Student: This site on the putative diguanylate cyclase DgcT mixes hydrophobic strand residues with charged loops and exposed backbone. How does a 73-residue minibinder cover the greasy part while satisfying the polar groups around it?

The target is: MAGTLRRKSSFLLLILDLDYFKRLNDTKGHPVGDLALKTIAHNLSTSVREYDIVARTGGDEFTVVLADLHFSAEAQQVVERMKSSLDLKQFDLDVSIGVAEFPAEGRNYEELYRLADQRLYVGKNTGKGKIIFN

The starting binder is: SELDRLAKELRRLARESADVGLPKDAVRFLVKVYIVRYEGAPDDPEQLREIAEDMKVLIERLREAIRRARARQ

Backbone model:
């Protein structure tokens, strides 16, 4: 149970998957794909706060934890601004994002990851380039 | 605290490791630290020590992986 010193007692787990990344590698070569990954990782890192987590957890997958946020209009704006900061158009990429909220939607990393991954999958199969929150 | 310092270093390494990627274990441990802080951890010193030791091992593995990846470039 959160007290006054723990007013923001929730966080959002985001799984980001680059859309069309294989095509980028296939058409422009792996050095261009690697440059895109570095650029996106940098832009993600500068778009969030120091206490947030940013990591590349797969070849074209990133995991982000936005600390001290719950699902709200504010959180939606934060995620949209983060997505906009990635500058994906320069590489002809897009990004699909699945989101899960601690503690409302899971008690541990595995439960949160599974839900965010399911939402990511839905977005990828319904046209890509979507952020799925709930 | 020691967990705060270790978490900060692991967050820094996660961001630095874009070249090589980060095992999901690193993110899992960071999330576990956050959950413990948000819900109030038990005061069991052995549990806290184990978390810190696991984080130290992971930090060293990531540093070495980054060094090896950078040396091959």
């Amino acid at each position: 149970m959160a007290g006054t010193l723990r007013r923001k007692s929730s966080f959002l787990l985001l799984i980001l998957d680059l859309d069309y990344f294989k095509r980028l590698n296939d058409t422009k070569g792996h050095p261009v794909g690697d440059l895109a990954l570095k650029t996106i990782a940098h832009n993600l890192s500068t778009s969030v706060r120091e206490y947030d987590i940013v990591a590349r957890t797969g070849g074209d997958e990133f995991t982000v934890v936005l600390a001290d946020l719950h699902f709200s209009a504010e959180a939606q704006q934060v995620v949209e601004r983060m997505k906009s900061s990635l500058d994906l158009k320069q590489f002809d990429l897009d990004v699909s994002i699945g989101v899960a909220e601690f503690p409302a939607e899971g008690r541990n990393y595995e439960e949160l990851y599974r839900l965010a991954d399911q939402r990511l999958y839905v977005g990828k199969n319904t046209g890509k380039g979507k952020i799925i929150f709930n | 605290s020691e967990l705060d310092r270790l978490a900060k270093e692991l967050r820094r390494l996660a961001r630095e490791s874009a070249d090589v990627g980060l095992p999901k274990d690193a993110v899992r441990f960071l999330v576990k630290v956050y959950i413990v802080r948000y819900e109030g951890a038990p005061d069991d010193p052995e549990q806290l020590r184990e978390i810190a030791e696991d984080m130290k091992v992971l930090i060293e593995r990531l540093r070495e992986a980054i060094r090896r990846a950078r040396a091959r470039q």

Tutor: We can compare each variant with the reference, meaning the best design so far. Every structure and outcome here is a computed view of the interface, and none is a laboratory measurement.

Student: What does D19A do, in the binder's loop between helices 1 and 2?

Tutor: Predicted binding is greatly reduced. D19 hydrogen-bonds through its backbone to target R56, whereas the alanine variant cannot be placed reliably on the target. Alanine has the same backbone groups, so that contact doesn't explain the loss.

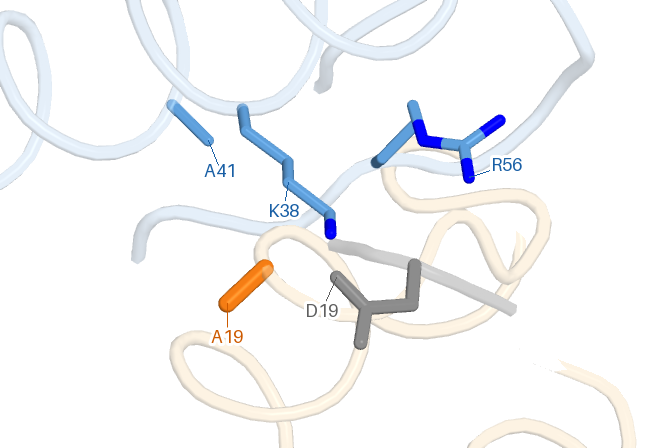
D19A laid onto the earlier pose near target K38, A41 and R56, with the old side chain gray, the new one orange and target residues blue. In every panel, a dashed line is a polar contact in that particular model; the text goes by what most predictions agree on, which may be fewer bonds.

Student: And R28L+L30I, in helix 2?

Tutor: That variant is far inferior by the score. Position 28 loses its packing against target Y109 and its salt bridge to E110, while position 30 goes from resting on target I53 to grazing it. The pose shifts, and binder K24 leaves target T57. Neither swap can be blamed alone.

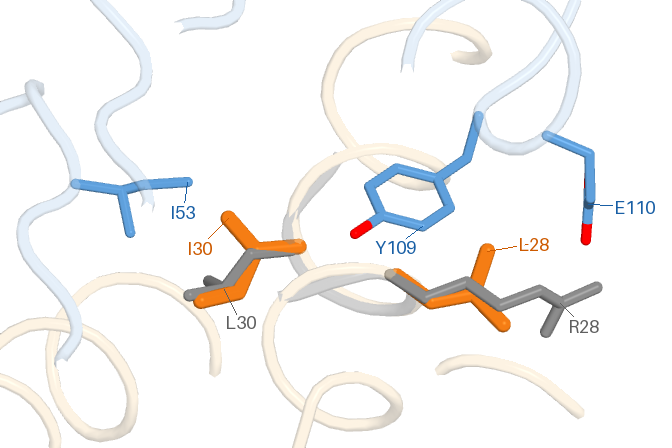
R28L+L30I with target I53, Y109 and E110.

Student: What about K8I+A14G, in helix 1?

Tutor: It is a poorer predicted binder. Position 8 trades a faint contact with target E50 for packing on G3. Alanine 14 brushes target V54 and A55, and glycine only V54. Glycine may also destabilize the helix, though that is an inference.

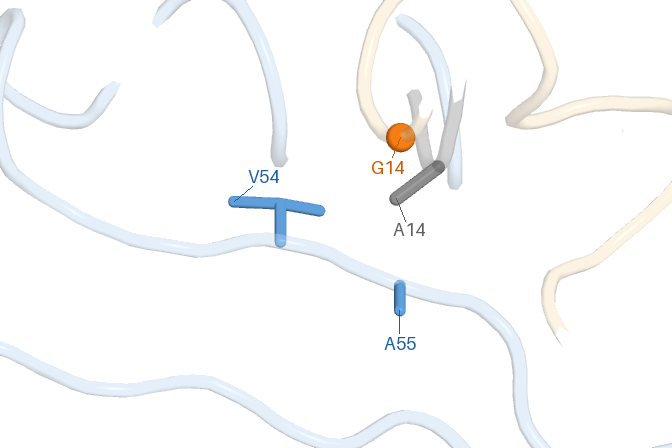
A14G with target V54 and A55.

Student: How does D19L+Y38E fare, changing the loop and the far end of helix 2?

Tutor: It is computed to be unfavorable. Leucine keeps the backbone bond to target R56 and adds packing on target K38. Glutamate hydrogen-bonds to target S9 and still meets F102, but lacks tyrosine's contacts with S10, F11 and D68. Losing the ring may matter, but the swaps aren't separated.

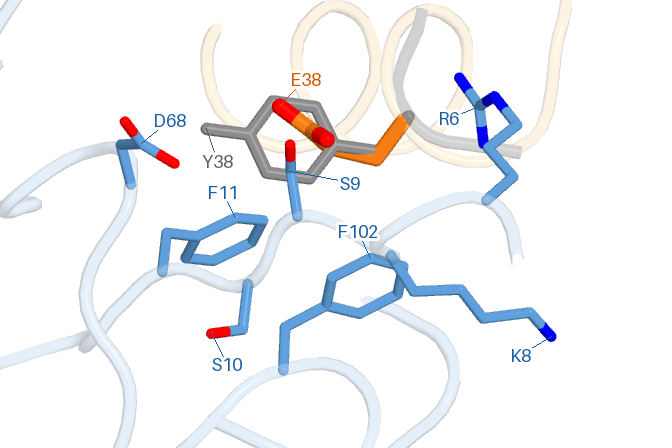
Y38E with target residues including S9, F11, D68 and F102.

Student: And R5E+Y34I, in helices 1 and 2?

Tutor: This is expected to be a much weaker binder. Position 5 has no stable target contact either way. Y34 lies against target F11, Y51, I53 and V65 and bonds to the Y51 backbone, while I34 merely grazes target R56 in a different pose. Which swap moves the binder is unclear.

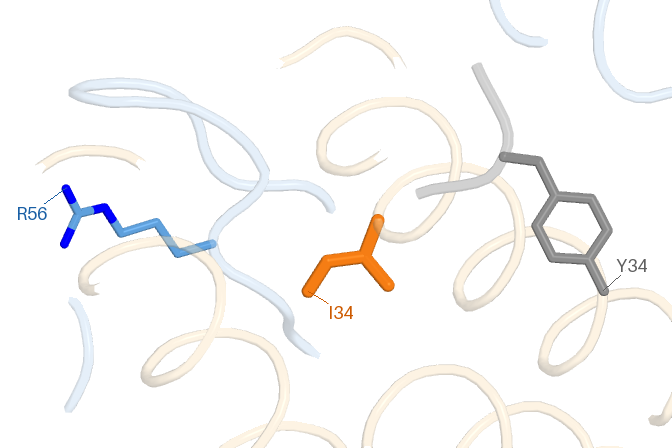
Y34I near target R56, with the old binder laid onto the new pose.

Student: What does R28T do by itself?

Tutor: Predicted binding is reduced. Threonine still contacts target Y109, but this short, neutral side chain cannot form the salt bridge to E110. A new bridge from binder K24 to target E61 apparently doesn't compensate.

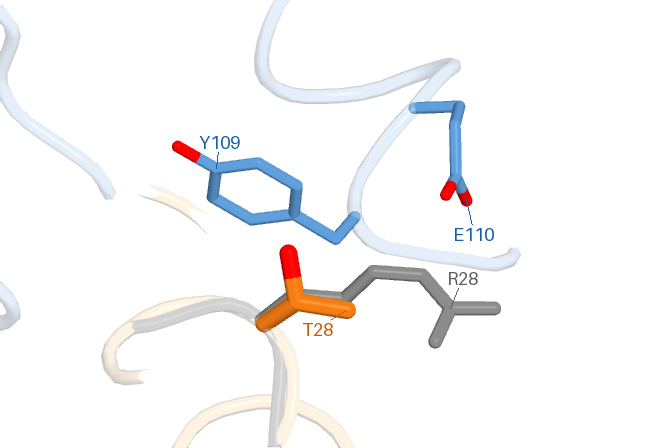
R28T with target Y109 and E110.

Student: And D19A+R28K?

Tutor: It is far inferior by the score. No reliable pose emerges, so the old contacts with target R56, Y109 and E110 have nothing to be compared with. D19A does this alone, so we learn little about lysine.

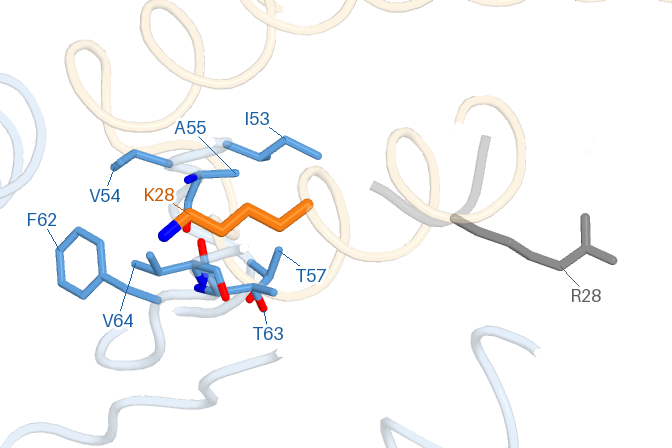
R28K laid onto the earlier pose, with target residues including I53, A55, T57 and T63.

Student: What happens with R15L, in helix 1?

Tutor: It gives a poorer predicted binder. Arginine hydrogen-bonds to the backbone of target R49 and D52. Leucine keeps the contact with target S45 and adds V54, but its side chain cannot donate hydrogen bonds. This loop seems to prefer a polar partner.

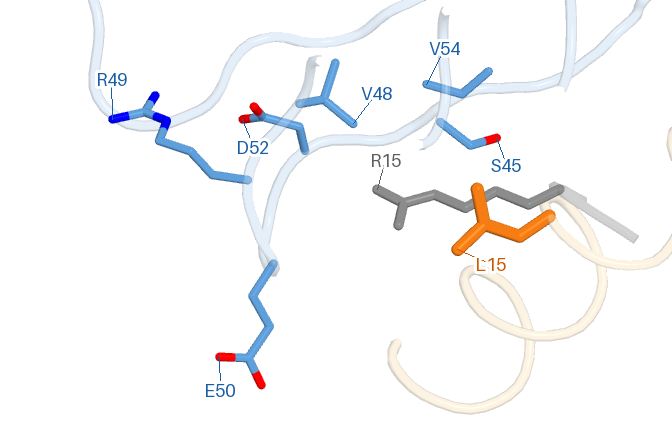
R15L with target residues including S45, R49, D52 and V54.

Student: And V20P, at the start of helix 2?

Tutor: Predicted binding is improved, and this becomes the reference. Valine only brushes target R56, whereas proline settles against T57 and G58. Binder K8 also gains a salt bridge to target E50. Proline is well tolerated in a helix's first turn, and its rigid ring may fit this target loop.

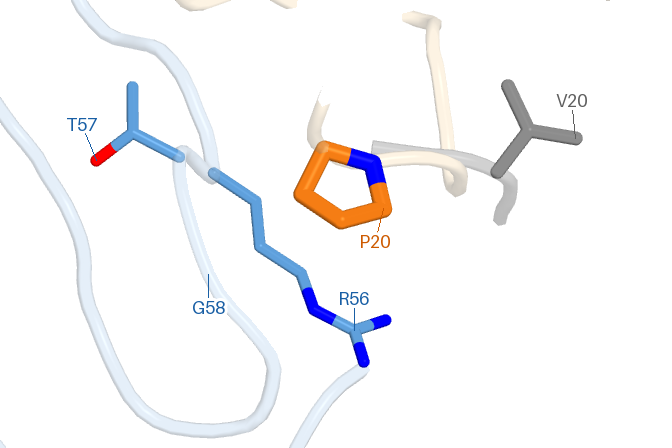
V20P with target R56, T57 and G58, the old binder laid onto the new pose.

Student: With that carried forward, what about P23E+V27H in helix 2?

Tutor: The pair is computed to be unfavorable. Glutamate replaces proline's faint contacts with packing and a hydrogen bond at target R56. Histidine keeps valine's contact with target T63, bonds to it, and reaches I53, A55 and Y109. However, binder R15 loses contacts with target E50 and V54, and binder A18 loses its bond to R56. The local gains may disturb the fit elsewhere.

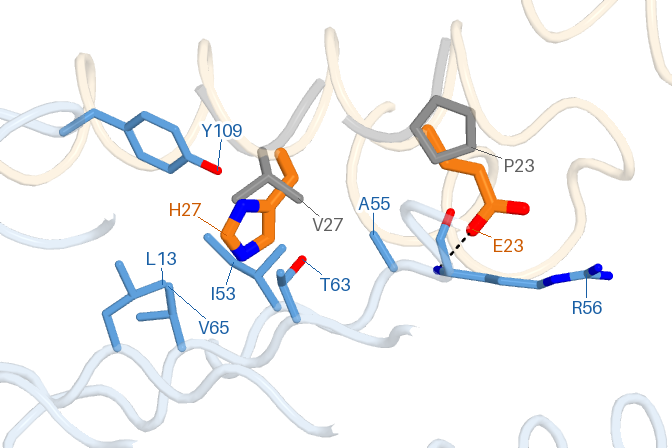
P23E+V27H with target residues including I53, R56, T63 and Y109.

Student: How about D19F+Y38Q?

Tutor: Predicted binding is sharply reduced. D19 only grazes target R56 in this reference, while phenylalanine bonds to it through the backbone and meets target D34, L37 and K38. Glutamine retains target S9 and F102 but loses target K8 and P103. Binder P20 also leaves target T57 and G58. Either swap could be responsible.

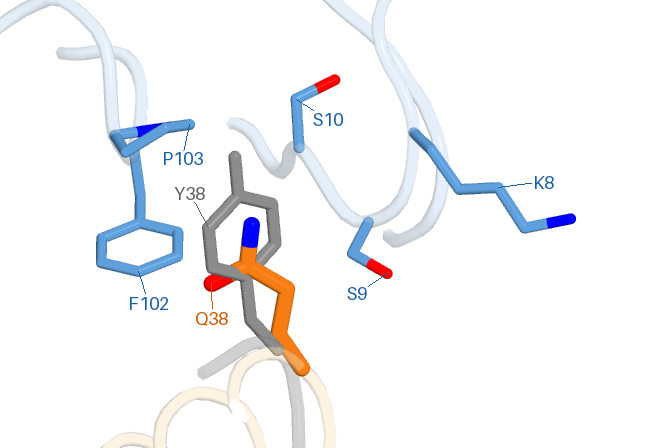
Y38Q with target K8, S9, S10, F102 and P103.

Student: And K8R, in the binder's first helix?

Tutor: Predicted binding is essentially unchanged, so lysine stays. Both side chains form a salt bridge with target E50, which suggests that either cation serves.

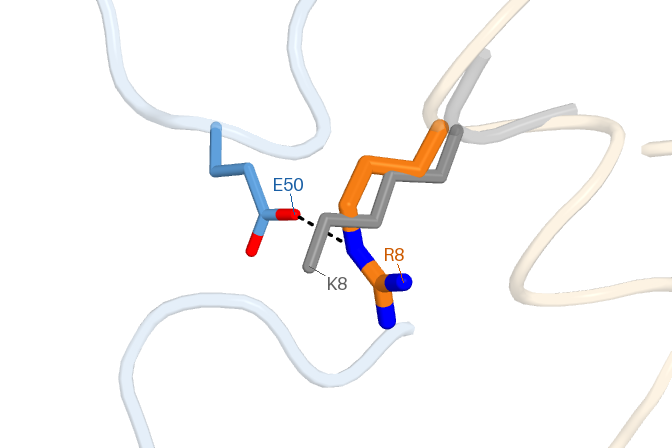
K8R with target E50.

Student: What does P23A do?

Tutor: It is superior by the score and joins V20P in the reference. Both residues only skim target A55, R56 and T57, and binder A18 loses its backbone bond to R56, so the contacts don't explain the gain. Alanine may suit this point in the helix better than proline.

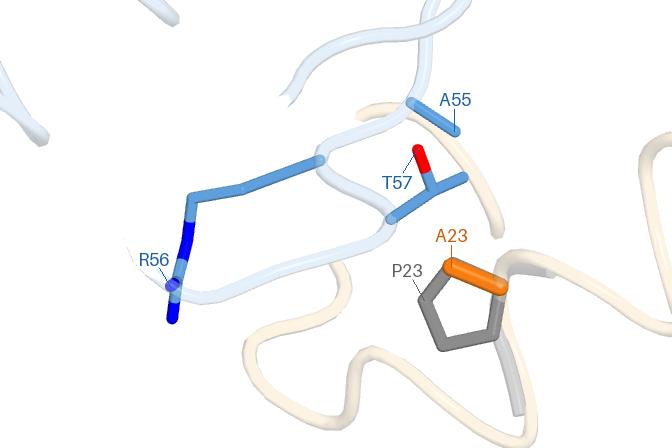
P23A with target A55, R56 and T57.

Student: And K24R, next door?

Tutor: It is about level by the score and isn't kept. Arginine rests on target T57 as lysine does, and adds a hydrogen bond to its backbone with no evident benefit.

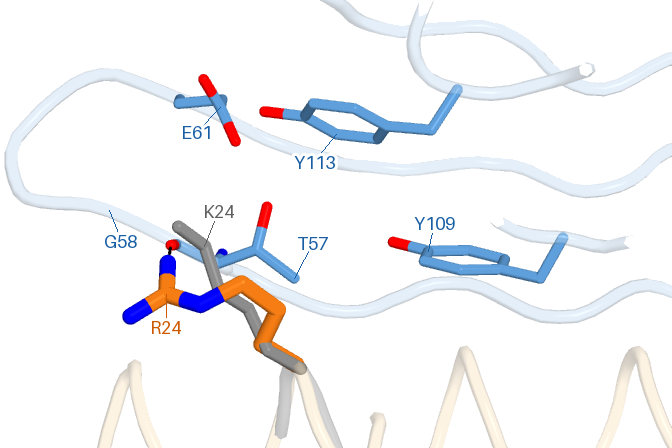
K24R with target T57, G58, E61, Y109 and Y113.

Student: What about Y38W?

Tutor: Predicted binding stays much the same, and tyrosine remains. Tryptophan preserves packing against target S9, F102 and P103 while losing the contacts with target K8. Either aromatic ring seems able to cover this patch.

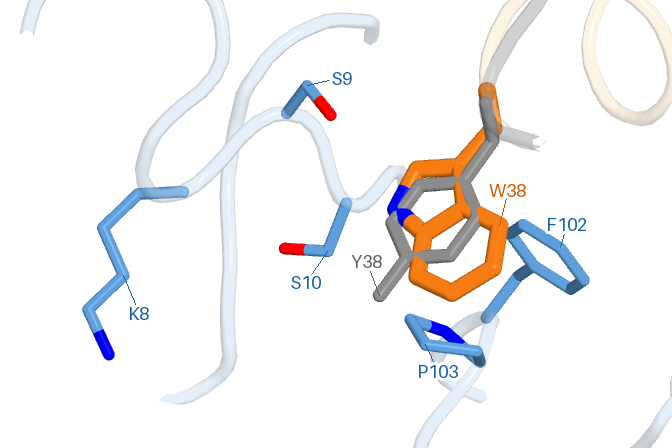
Y38W with target K8, S9, S10, F102 and P103.

Student: And A23M?

Tutor: The swap is computed to be roughly neutral, so alanine stays. Methionine makes the same glancing contacts with target A55, R56 and T57. Both residues favor helices, which fits a mainly structural role here.

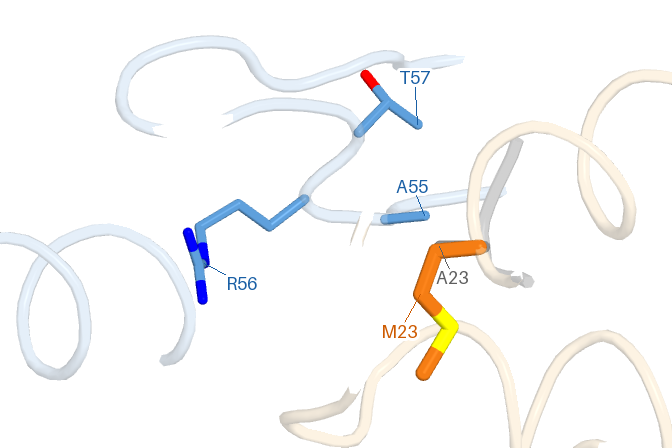
A23M with target A55, R56 and T57.

Student: How does A18D+R28F fare, in the loop and helix 2?

Tutor: It is expected to be a stronger binder, and both swaps enter the reference. Where A18 grazes target R56, D18 hydrogen-bonds to it through its own backbone. F28 lies against target Y109, as R28 does, and the arginine already lacks its E110 bridge in the preceding reference. Aromatic packing or a negative charge near R56 could help, but neither is isolated.

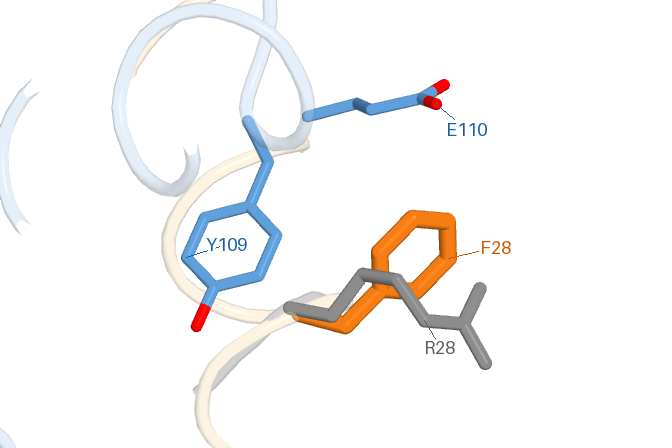
R28F with target Y109 and E110.

Student: What does Y34I do alone, on this background?

Tutor: Predicted binding is about unchanged, and tyrosine is retained. Isoleucine keeps target F11 but gives up L5, I53, V65 and the bond to the Y51 backbone. The contacts don't explain this tolerance. The large loss with R5E+Y34I may reflect R5E or the earlier background.

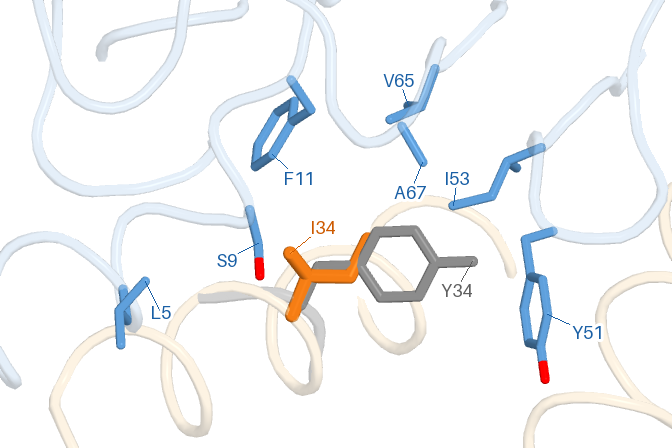
Y34I with target residues including L5, F11, Y51, I53 and V65.

Student: And R11Y+I35W, in helices 1 and 2?

Tutor: That is a much poorer predicted binder. Tyrosine keeps target I53 and bonds to the V54 backbone, but loses arginine's salt bridge and hydrogen bond to E50 and its packing on Y51. Tryptophan keeps target F102 and N108 while trading F11 for R107. Binder D18 and K24 gain contacts, but binder R15 loses its hold on target R49, D52 and V54. Disrupting both arginines' contacts is a plausible cause, though the bulky tryptophan may contribute.

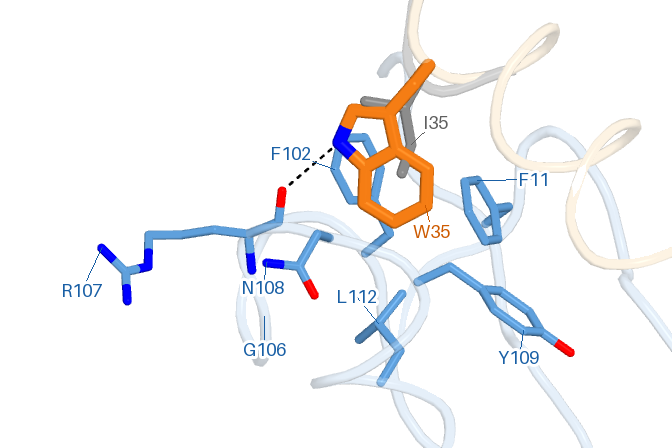
I35W with target residues including F11, F102, R107 and N108.

Student: Which design is best overall?

Tutor: The one carrying A18D+V20P+P23A+R28F. It is far superior to the start by the score, and its interface is predicted with confidence.

Its sequence is: SELDRLAKELRRLARESDDPGLAKDAVFFLVKVYIVRYEGAPDDPEQLREIAEDMKVLIERLREAIRRARARQ

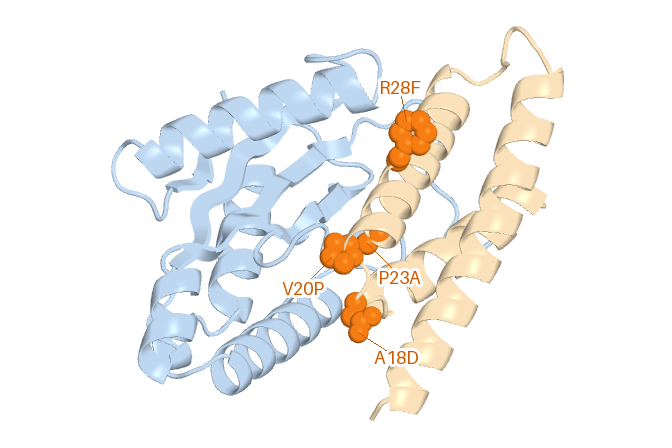
The whole final complex, with the target pale blue, the binder pale orange and the side chains that differ from the start as orange spheres.

Student: So what does this target want from a binder?

Tutor: The predictions favor a hydrophobic face on helix 2, bordered by polar contacts. Binder V27, L30, V31, Y34 and I35 cover the target's strand residues T63, I53, F11, V65 and F102, although position 34 accepts isoleucine in the final background. Binder F28 meets target Y109, and an aromatic ring at 38 covers target S9, F102 and P103.

On helix 1, they favor long, positively charged hydrogen-bond donors: R11 for target E50, and R15 for the backbone of target R49 and D52. Lysine and arginine serve alike at 8. Beside target R56 to G58, they favor proline at 20, a helix-forming residue such as alanine at 23, and aspartate at 18, at least together with F28.

They argue against alanine at 19, leucine at 15 and threonine at 28. Paired swaps give less certain warnings against glycine at 14, polar nonaromatic residues at 38, and large aromatics at 11 and 35 together. Extra contacts are not enough to improve predicted binding, particularly when existing ones are lost along the way.